Designing a nanobody against a DUF86 domain-containing protein

The target, a DUF86 domain-containing protein from Alphaproteobacteria: MPPSMEDRPLDILRSTSRVLSLVERRSFDEFSQDEVRGMAAERYLERVCEAARKLPDELKQEATDIDWRKMTDFANRLRHAYHAIDVEIVWDIIHHHVPPLRSFAERRIGAANS

The starting nanobody, numbered sequentially rather than by an antibody scheme: QVQLVESGGGLVQAGGSLRLSCAASGFTLDSGTMRWYRQAPGKEREWVAAIFLSLGSTYYADSVKGRFTISRDNAKNTVYLQMNSLKPEDTAVYYCNVTRYIGYGGQYEYWGQGTQVTVSA

Predicted complex (target, then binder):
């Protein structure tokens, strides 16, 4: 089976689900004080960003409810941070940009399997 | 010599408005999280509102949502809390807090002295 367009949505779905699980029922204060959880969230966010970067442009253009520029900018912050990235930015990405991206991945996988 | 100073408290009738200020000196309000807390006599201190200073994102407790608004003036190094439709239940000493984060697991906080808000029936 050739590498398919579904591989990137599956990566996104898995990694966004892991990130959301890591913050479930936690306050920002709890998250900001938990280094292991924060670093794990950042690691999964790196995988989300890489998978999103490799999506075909056609798929991105169809998903007008996703701020792809914000995800690209965040990916650049993660790759080029010589200092710790701001915890507030990580929290904002998780709570405002990850859920729409997870829903996008769910839709793409459902459409491909129908 | 870092200092946070609240001002703008006072006595107001129910339904009225007040604007609180939290002015910082010795550091710039450009990163971290600024929060308003309040404490009524005999009660625990409760969170009221927050702003992520680098992003401008704002958050509110359910009890004040729609009535209170955080804003800021970077030139004056000040954050404000606009309190509208005030109720007697809003009577409390209001404190501002700034937390600066050192990655995960590290932080330091600054607290103001508080300003009294009294809402009469």
């Amino acid at each position: 089976m050739p590498p398919s367009m579904e591989d990137r949505p599956l990566d996104i779905l898995r990694s966004t689900s892991r990130v959301l699980s890591l913050v479930e029922r936690r306050s920002f204060d709890e998250f900001s004080q938990d280094e292991v959880r924060g670093m794990a969230a950042e690691r999964y966010l790196e995988r989300v960003c890489e998978a999103a970067r490799k999506l075909p442009d056609e798929l991105k253009q169809e998903a007008t409810d996703i701020d792809w520029r914000k995800m690209t900018d965040f990916a650049n912050r993660l790759r080029h941070a010589y200092h710790a990235i701001d915890v507030e930015i990580v929290w904002d990405i998780i709570h405002h940009h990850v859920p729409p991206l997870r829903s996008f991945a769910e839709r793409r996988i459902g459409a491909a399997n129908s | 010599q870092v200092q946070l100073v609240e001002s703008g408290g006072g006595l107001v009738q129910a339904g009225g408005s007040l604007r609180l200020s939290c002015a910082a000196s010795g550091f710039t309000l450009d990163s971290g999280t600024m929060r308003w807390y309040r404490q009524a006599p005999g009660k625990e201190r409760e969170w009221v509102a927050a702003i992520f200073l680098s992003l401008g994102s704002t958050y509110y407790a359910d009890s004040v949502k729609g009535r209170f608004t955080i804003s800021r003036d970077n030139a004056k190094n000040t954050v404000y809390l606009q309190m509208n439709s005030l109720k007697p239940e809003d009577t409390a000493v209001y404190y501002c807090n700034v937390t600066r984060y050192i990655g995960y697991g590290g932080q330091y906080e600054y607290w103001g002295q508080g300003t009294q808000v009294t809402v009469s029936a």

Nothing here is measured: every structure and every effect on binding is a model's prediction.

1. Q: The starting nanobody is our first template, meaning the best design so far. If it acquires Ser54Thr/Tyr59Trp/Tyr101His/Gly103Ala, which way does binding move? A: Downward, the model predicts. In the template, Tyr59 rests against target His96, and Tyr101 against target Phe28, Ser32 and Glu88. Disturbing these rings may be costly, but the candidate cannot be placed reliably, and no single change can be blamed.

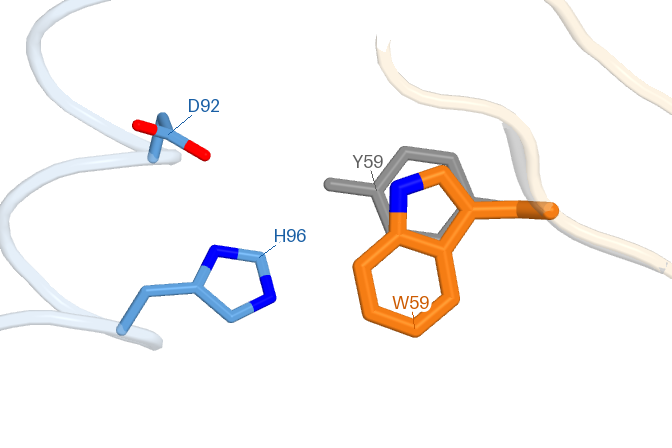
Tyr59Trp overlaid on the template's pose, with the old side chain gray, the new one orange, and target Asp92 and His96 blue. Only one of the repeated predictions is pictured each time, with dashes for its possible hydrogen bonds; the text counts only contacts that most of the models share.

2. Q: Imagine a binder differing from the template only by Arg35Ser. How does its affinity compare? A: Predicted affinity is higher, and this becomes the template. The CDR1 salt bridge to target Asp29 disappears, but binder Phe52 now touches target Asp92, and binder Tyr59 hydrogen-bonds to target Asp92 and His96. Perhaps the smaller residue lets CDR2 settle better in this setting.

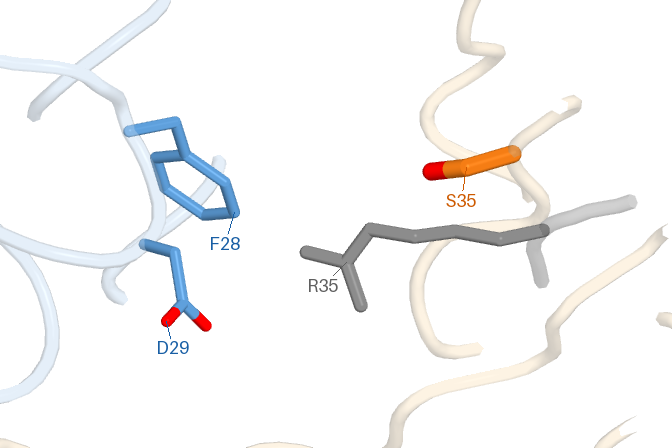
Arg35Ser beside target Phe28 and Asp29.

3. Q: How would you characterise the effect of Phe52Leu? A: Strongly unfavourable, by prediction. This CDR2 ring lies against target Phe28, Glu88, Trp91 and Asp92, and with leucine no dependable complex emerges. The target's aromatic patch probably needs a broad, flat partner.

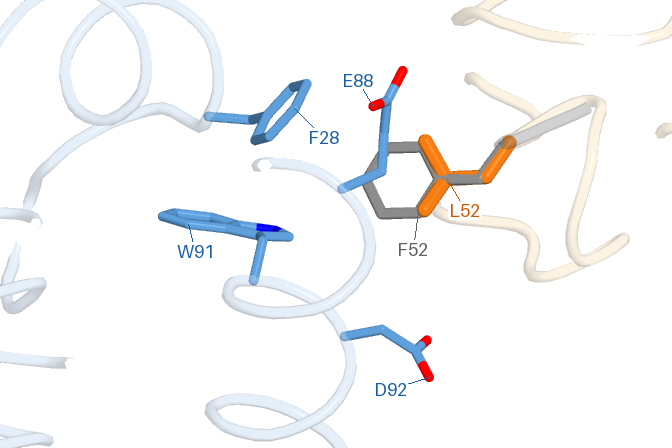
Phe52Leu overlaid on the template's pose, with target Phe28, Glu88, Trp91 and Asp92.

4. Q: If the template takes on Ser31Gly/Thr33Ser/Gly103Ser/Glu109Gln, where does binding go? A: Sharply downward, in the model. Of the replaced residues, only Thr33 makes a firm contact, a hydrogen bond to target Glu88. The candidate's placement is uncertain, and these sparse contacts do not explain so large a drop.

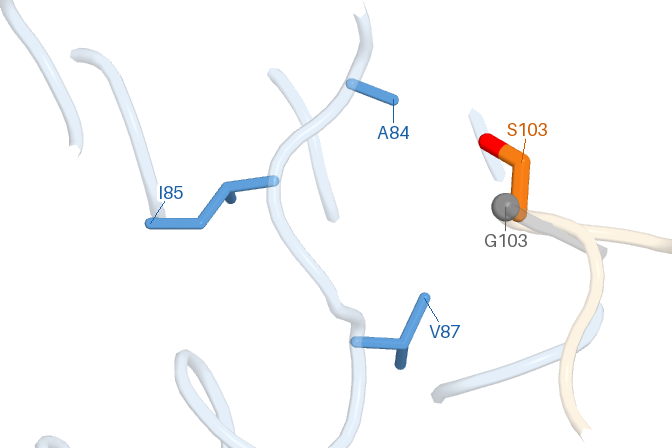
Gly103Ser near target Ala84, Ile85 and Val87.

5. Q: Picture the template with Thr33Ser/Ser57Gly/Tyr59Phe. How does affinity compare? A: It is computed to be higher, and all three changes carry forward. Phe59 gives up tyrosine's hydrogen bonds but nestles against target Trp91, His95 and His96, a plausible home for a plain aromatic ring. Gly57 bonds to target Asp92 through its backbone. Ser33 lets go of target Glu88, which binder Gly32 and Ser54 pick up.

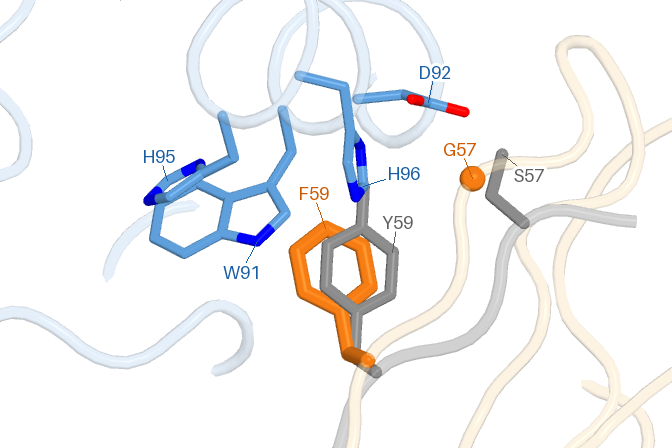
Tyr59Phe/Ser57Gly with target Trp91, Asp92, His95 and His96.

6. Q: What is the effect of Leu55Ile/Gly103Tyr/Tyr104Met? A: Very unfavourable: predicted binding suffers badly. Template Leu55 touches target Ile89, Asp92 and Ile93. In CDR3, Tyr104 sits among target Phe31, Glu35 and Val87, hydrogen-bonding to target Glu42 and the Gly38 backbone. Methionine has neither ring nor hydroxyl, which may be why the model cannot settle on a complex.

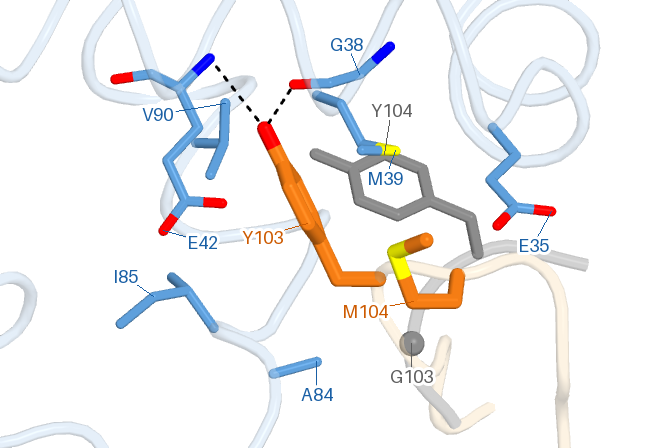
Tyr104Met/Gly103Tyr with target Glu35, Gly38, Glu42, Ala84 and Ile85.

7. Q: Suppose the template gains Arg100Lys/Tyr101Val/Gly103Tyr/Gln107Lys. Which way does binding move? A: Upward, the model says, making this the template. Two CDR3 positions that had little contact now form salt bridges, Lys100 with target Asp86 and Lys107 with target Asp29, suiting this acidic surface. Val101 keeps tyrosine's partners while adding target Ser32 and a backbone hydrogen bond to target Glu88. Tyr103 only grazes the target, and binder Gly32 and Ser54 lose their hydrogen bonds. The credit belongs to the set.

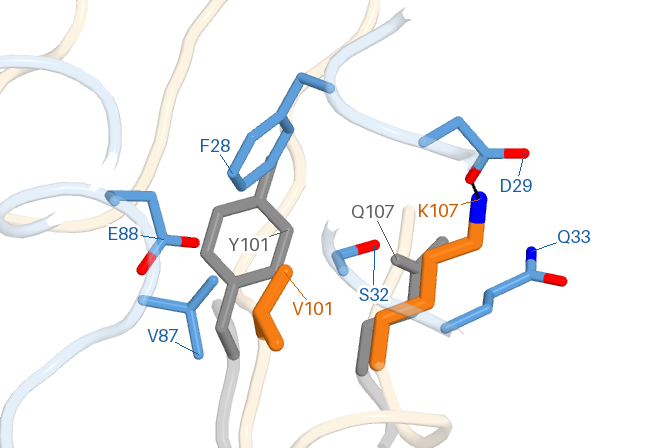
Tyr101Val/Gln107Lys with target Phe28, Asp29, Ser32, Val87 and Glu88.

8. Q: Imagine a candidate carrying Ser54Tyr/Leu55Thr/Val101Thr. How does its affinity compare? A: Much lower, by prediction. Tyr54 reaches new partners in target Lys70, Phe74 and Arg77, and both threonines add hydrogen bonds. However, Thr55 leaves target Ile89 and Ile93, Thr101 leaves target Phe28, and binder Lys107 loses its salt bridge. The additions apparently cannot repay the lost nonpolar packing and charge pairing.

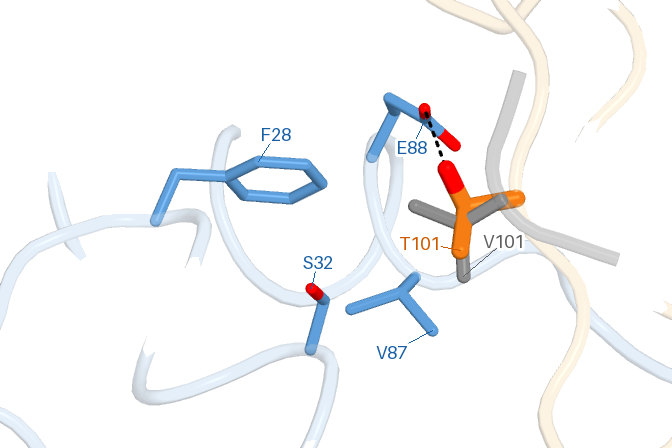
Val101Thr with target Phe28, Ser32, Val87 and Glu88.

9. Q: How would you describe the effect of Phe52Ile/Leu55Ile/Tyr103Trp? A: Heavily unfavourable in the model, which finds no trustworthy arrangement. Template Tyr103 has little contact, whereas Phe52 and Leu55 cover the target helix from Glu88 to Ile93. Isoleucine, which branches close to the backbone, may fit that surface poorly.

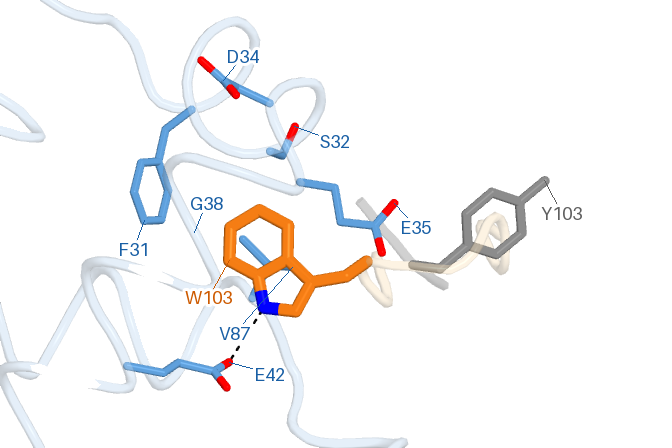
Tyr103Trp with target Phe31, Ser32, Glu35, Glu42 and Val87.

10. Q: If Phe59Tyr/Thr99Ile/Lys100Arg/Val101Tyr enters the template, where does binding head? A: Steeply downward, as computed. Three changes restore starting residues at positions touching target His95, Asp86 and Phe28, while Thr99 only brushes target Glu88. The template's residues may work as a group, but without a reliable structure the cause stays open.

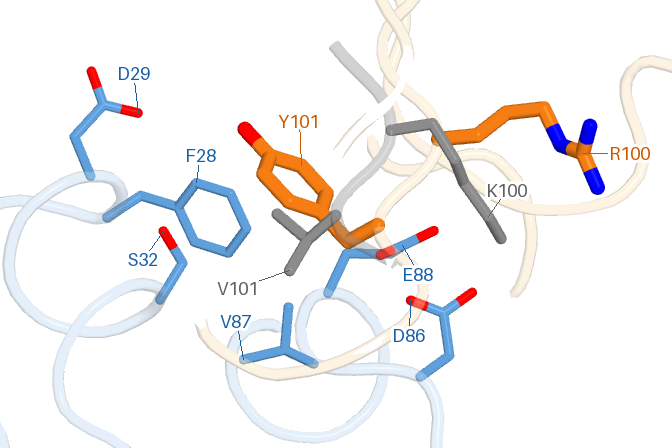
Val101Tyr/Lys100Arg with target Phe28, Asp86, Val87 and Glu88.

11. Q: Consider a version differing only by Thr58Asp/Tyr104Phe. How does its affinity compare? A: It is expected to be far lower, and its binding position is unclear. Phenylalanine lacks the hydroxyl that Tyr104 offers target Glu42. Thr58 bonds through its backbone to target His96, and aspartate there adds negative charge near an acidic surface. Either change could be responsible.

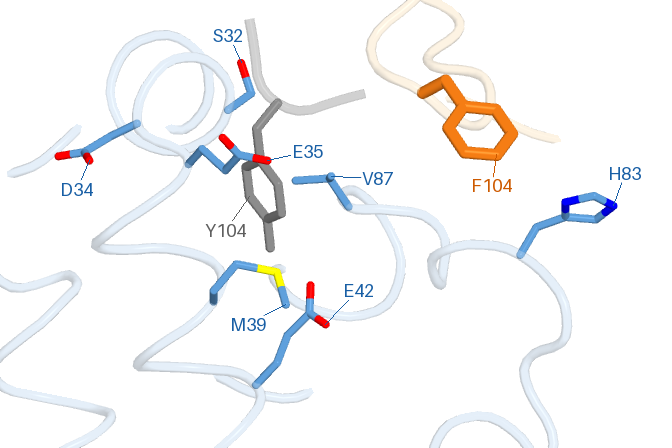
Tyr104Phe overlaid on the template's pose, with target Ser32, Glu35, Glu42 and Val87.

12. Q: What does Gly32Tyr do to binding? A: The predicted effect is severely unfavourable. Binder Gly32 merely skims target Glu88, yet with tyrosine no convincing complex forms. CDR1 may lack room for a ring here, or may need glycine's backbone flexibility.

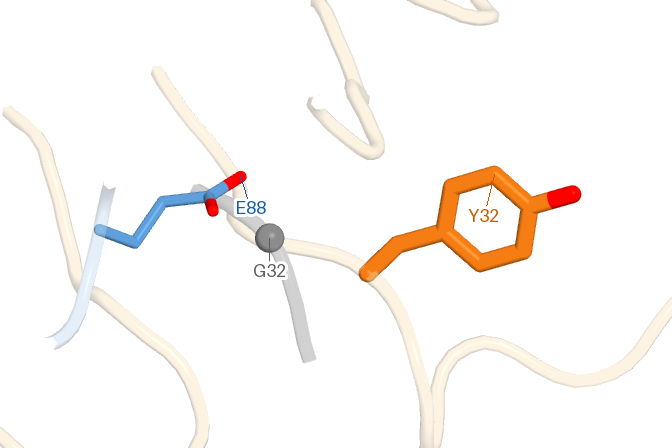
Gly32Tyr beside target Glu88.

13. Q: Give the template Ser35Arg/Gly106Asn. Which way does binding shift? A: Upward, by prediction, and both changes are kept. Arg35 restores its salt bridge to target Asp29, while Asn106 makes no lasting contact. Binder Tyr103 now leans on target Glu35 and Ala84, hydrogen-bonding to the former. Since removing Arg35 helps in candidate 2, either its value depends on its surroundings or Asn106 helps indirectly.

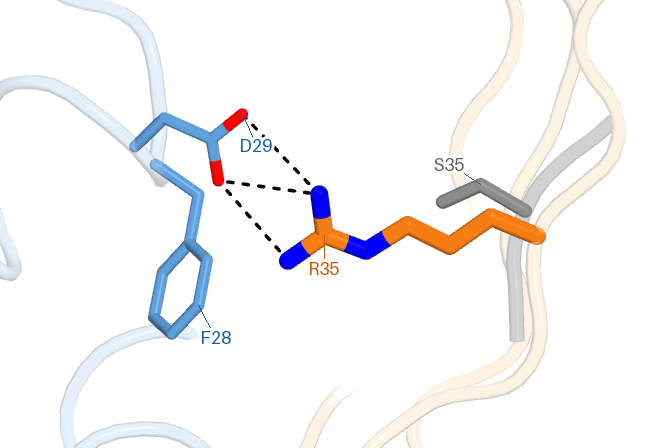
Ser35Arg beside target Phe28 and Asp29.

14. Q: Imagine the template with Thr99Val/Lys100Asn. How does affinity compare? A: Modelled affinity is much lower. Val99, like threonine, hardly reaches target Glu88, but neutral Asn100 loses the salt bridge to target Asp86. That loss seems the likelier cause, despite a new backbone hydrogen bond from binder Leu55 to target Lys70.

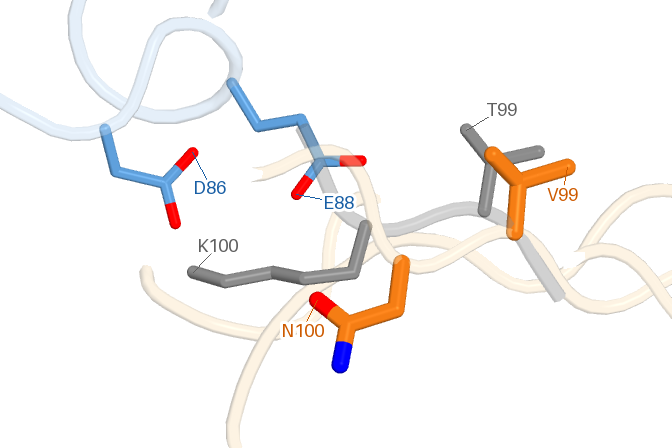
Lys100Asn/Thr99Val with target Asp86 and Glu88.

15. Q: How would you characterise Ser33Gly/Ser54Met/Gly105Tyr? A: Very unfavourable for predicted binding. Template Ser33 has little contact, Ser54 touches target Ile89, and Gly105 pairs backbone to backbone with target Ser32. Larger residues might obstruct these close approaches, though the candidate's geometry is too uncertain to tell.

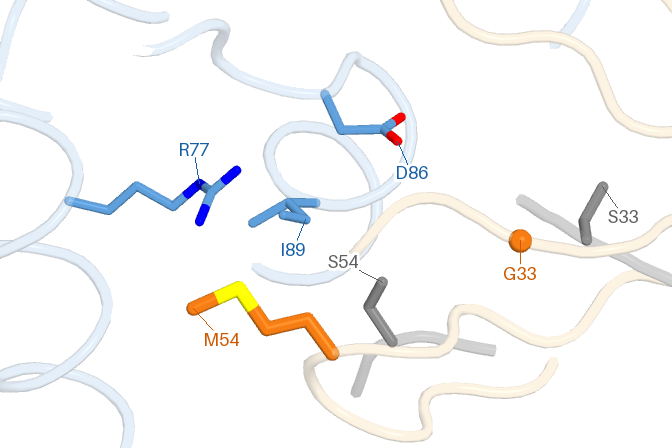
Ser54Met/Ser33Gly with target Arg77, Asp86 and Ile89.

16. Q: If the template acquires Phe52Leu/Val101Lys, which way does binding go? A: Far downward, the model predicts, with no clear docking position. Both original residues touch target Phe28 and Glu88. Phe52Leu is harmful alone in candidate 3, so lysine's own effect cannot be separated.

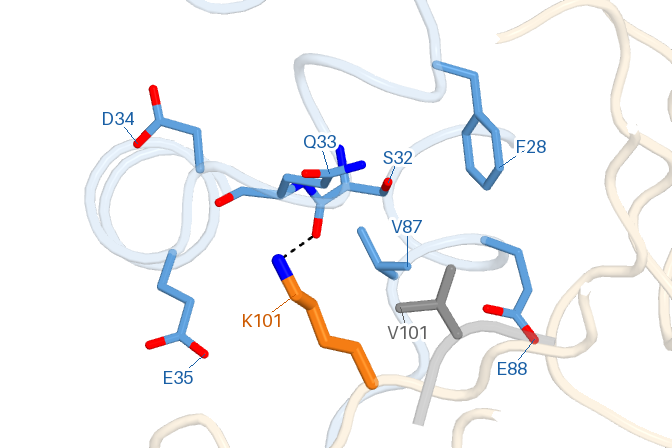
Val101Lys with target Phe28, Ser32, Val87 and Glu88.

17. Q: Picture a candidate with Leu55Asn/Tyr104Trp. How does its affinity compare? A: Far lower, as computed, and the complex is unresolved. Polar asparagine probably suits target Ile89 and Ile93 less than leucine does, while tryptophan is bulkier than tyrosine and has no hydroxyl for target Glu42.

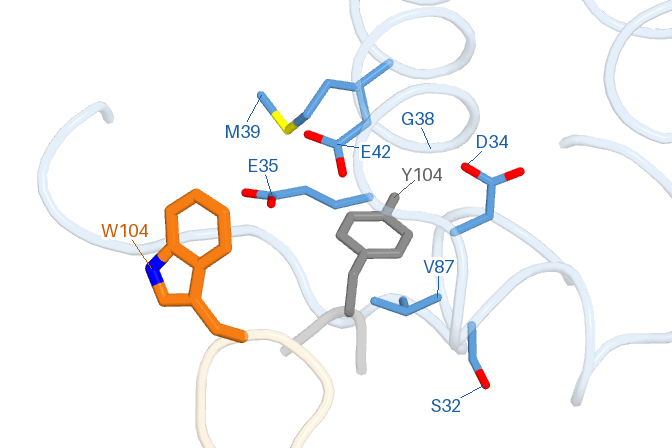
Tyr104Trp overlaid on the template's pose, with target Glu35, Gly38, Glu42 and Val87.

18. Q: What is the effect of Phe59Tyr/Tyr103Arg/Gly105Leu? A: Unfavourable: predicted binding suffers. Arg103 trades target Glu35 and Ala84 for new contacts, including a salt bridge to target Glu42. Tyr59 regains hydrogen bonds but leaves target His95. Leu105 touches target Glu35 but loses the backbone bond to target Ser32, and binder Thr58 loses its bond to target His96. The losses seem to outweigh the gains.

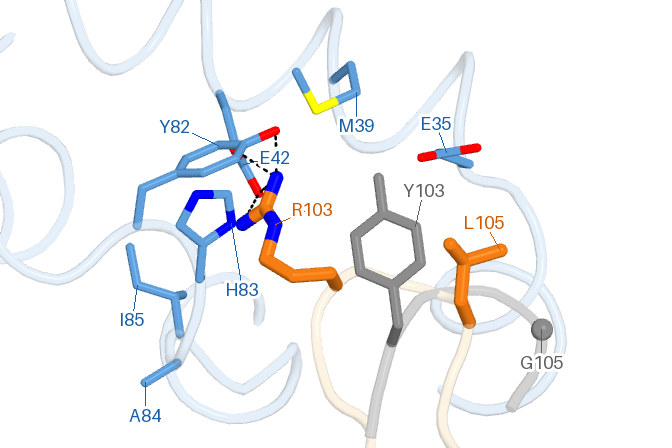
Tyr103Arg/Gly105Leu with target Glu35, Glu42, Tyr82, His83 and Ile85.

The best design is candidate 13, predicted to bind far better than the start. It carries Thr33Ser/Ser57Gly/Tyr59Phe/Arg100Lys/Tyr101Val/Gly103Tyr/Gly106Asn/Gln107Lys.

Its sequence: QVQLVESGGGLVQAGGSLRLSCAASGFTLDSGSMRWYRQAPGKEREWVAAIFLSLGGTFYADSVKGRFTISRDNAKNTVYLQMNSLKPEDTAVYYCNVTKVIYYGNKYEYWGQGTQVTVSA

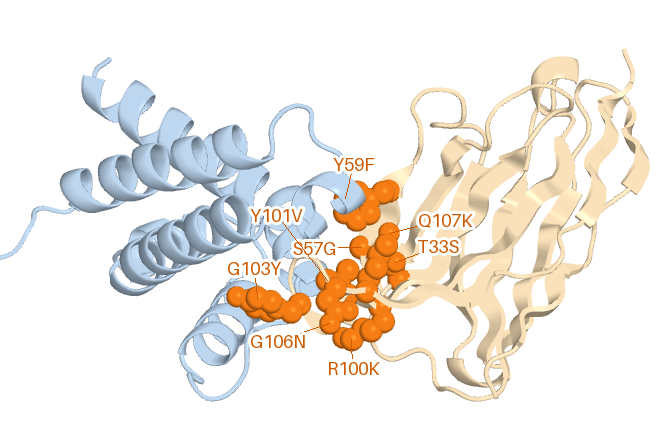
The final complex, with the target pale blue, the binder pale orange and side chains differing from the start as orange spheres.

What does this target want? The predictions favour nonpolar packing supported by positive charges. In CDR2, that means aromatic Phe52 against target Phe28 and Trp91, aliphatic Leu55 against target Ile89 and Ile93, and Phe59 beside target His95 and His96. In CDR3, they favour compact Val101 against target Phe28 and Val87, Tyr103 beside target Glu35, and Tyr104, whose ring packs while its hydroxyl reaches target Glu42. Binder Lys100 pairs with target Asp86, and binder Lys107 and Arg35 with target Asp29, although the arginine's value appears to depend on context.

The predictions argue most directly against removing the ring at binder position 52 or adding one at 32. Candidates that replace binder Leu55, Tyr104 or Gly105, or neutralise Lys100, also fare poorly, though always alongside other changes. Extra contacts are not enough when they come at the cost of established packing, salt bridges and backbone hydrogen bonds.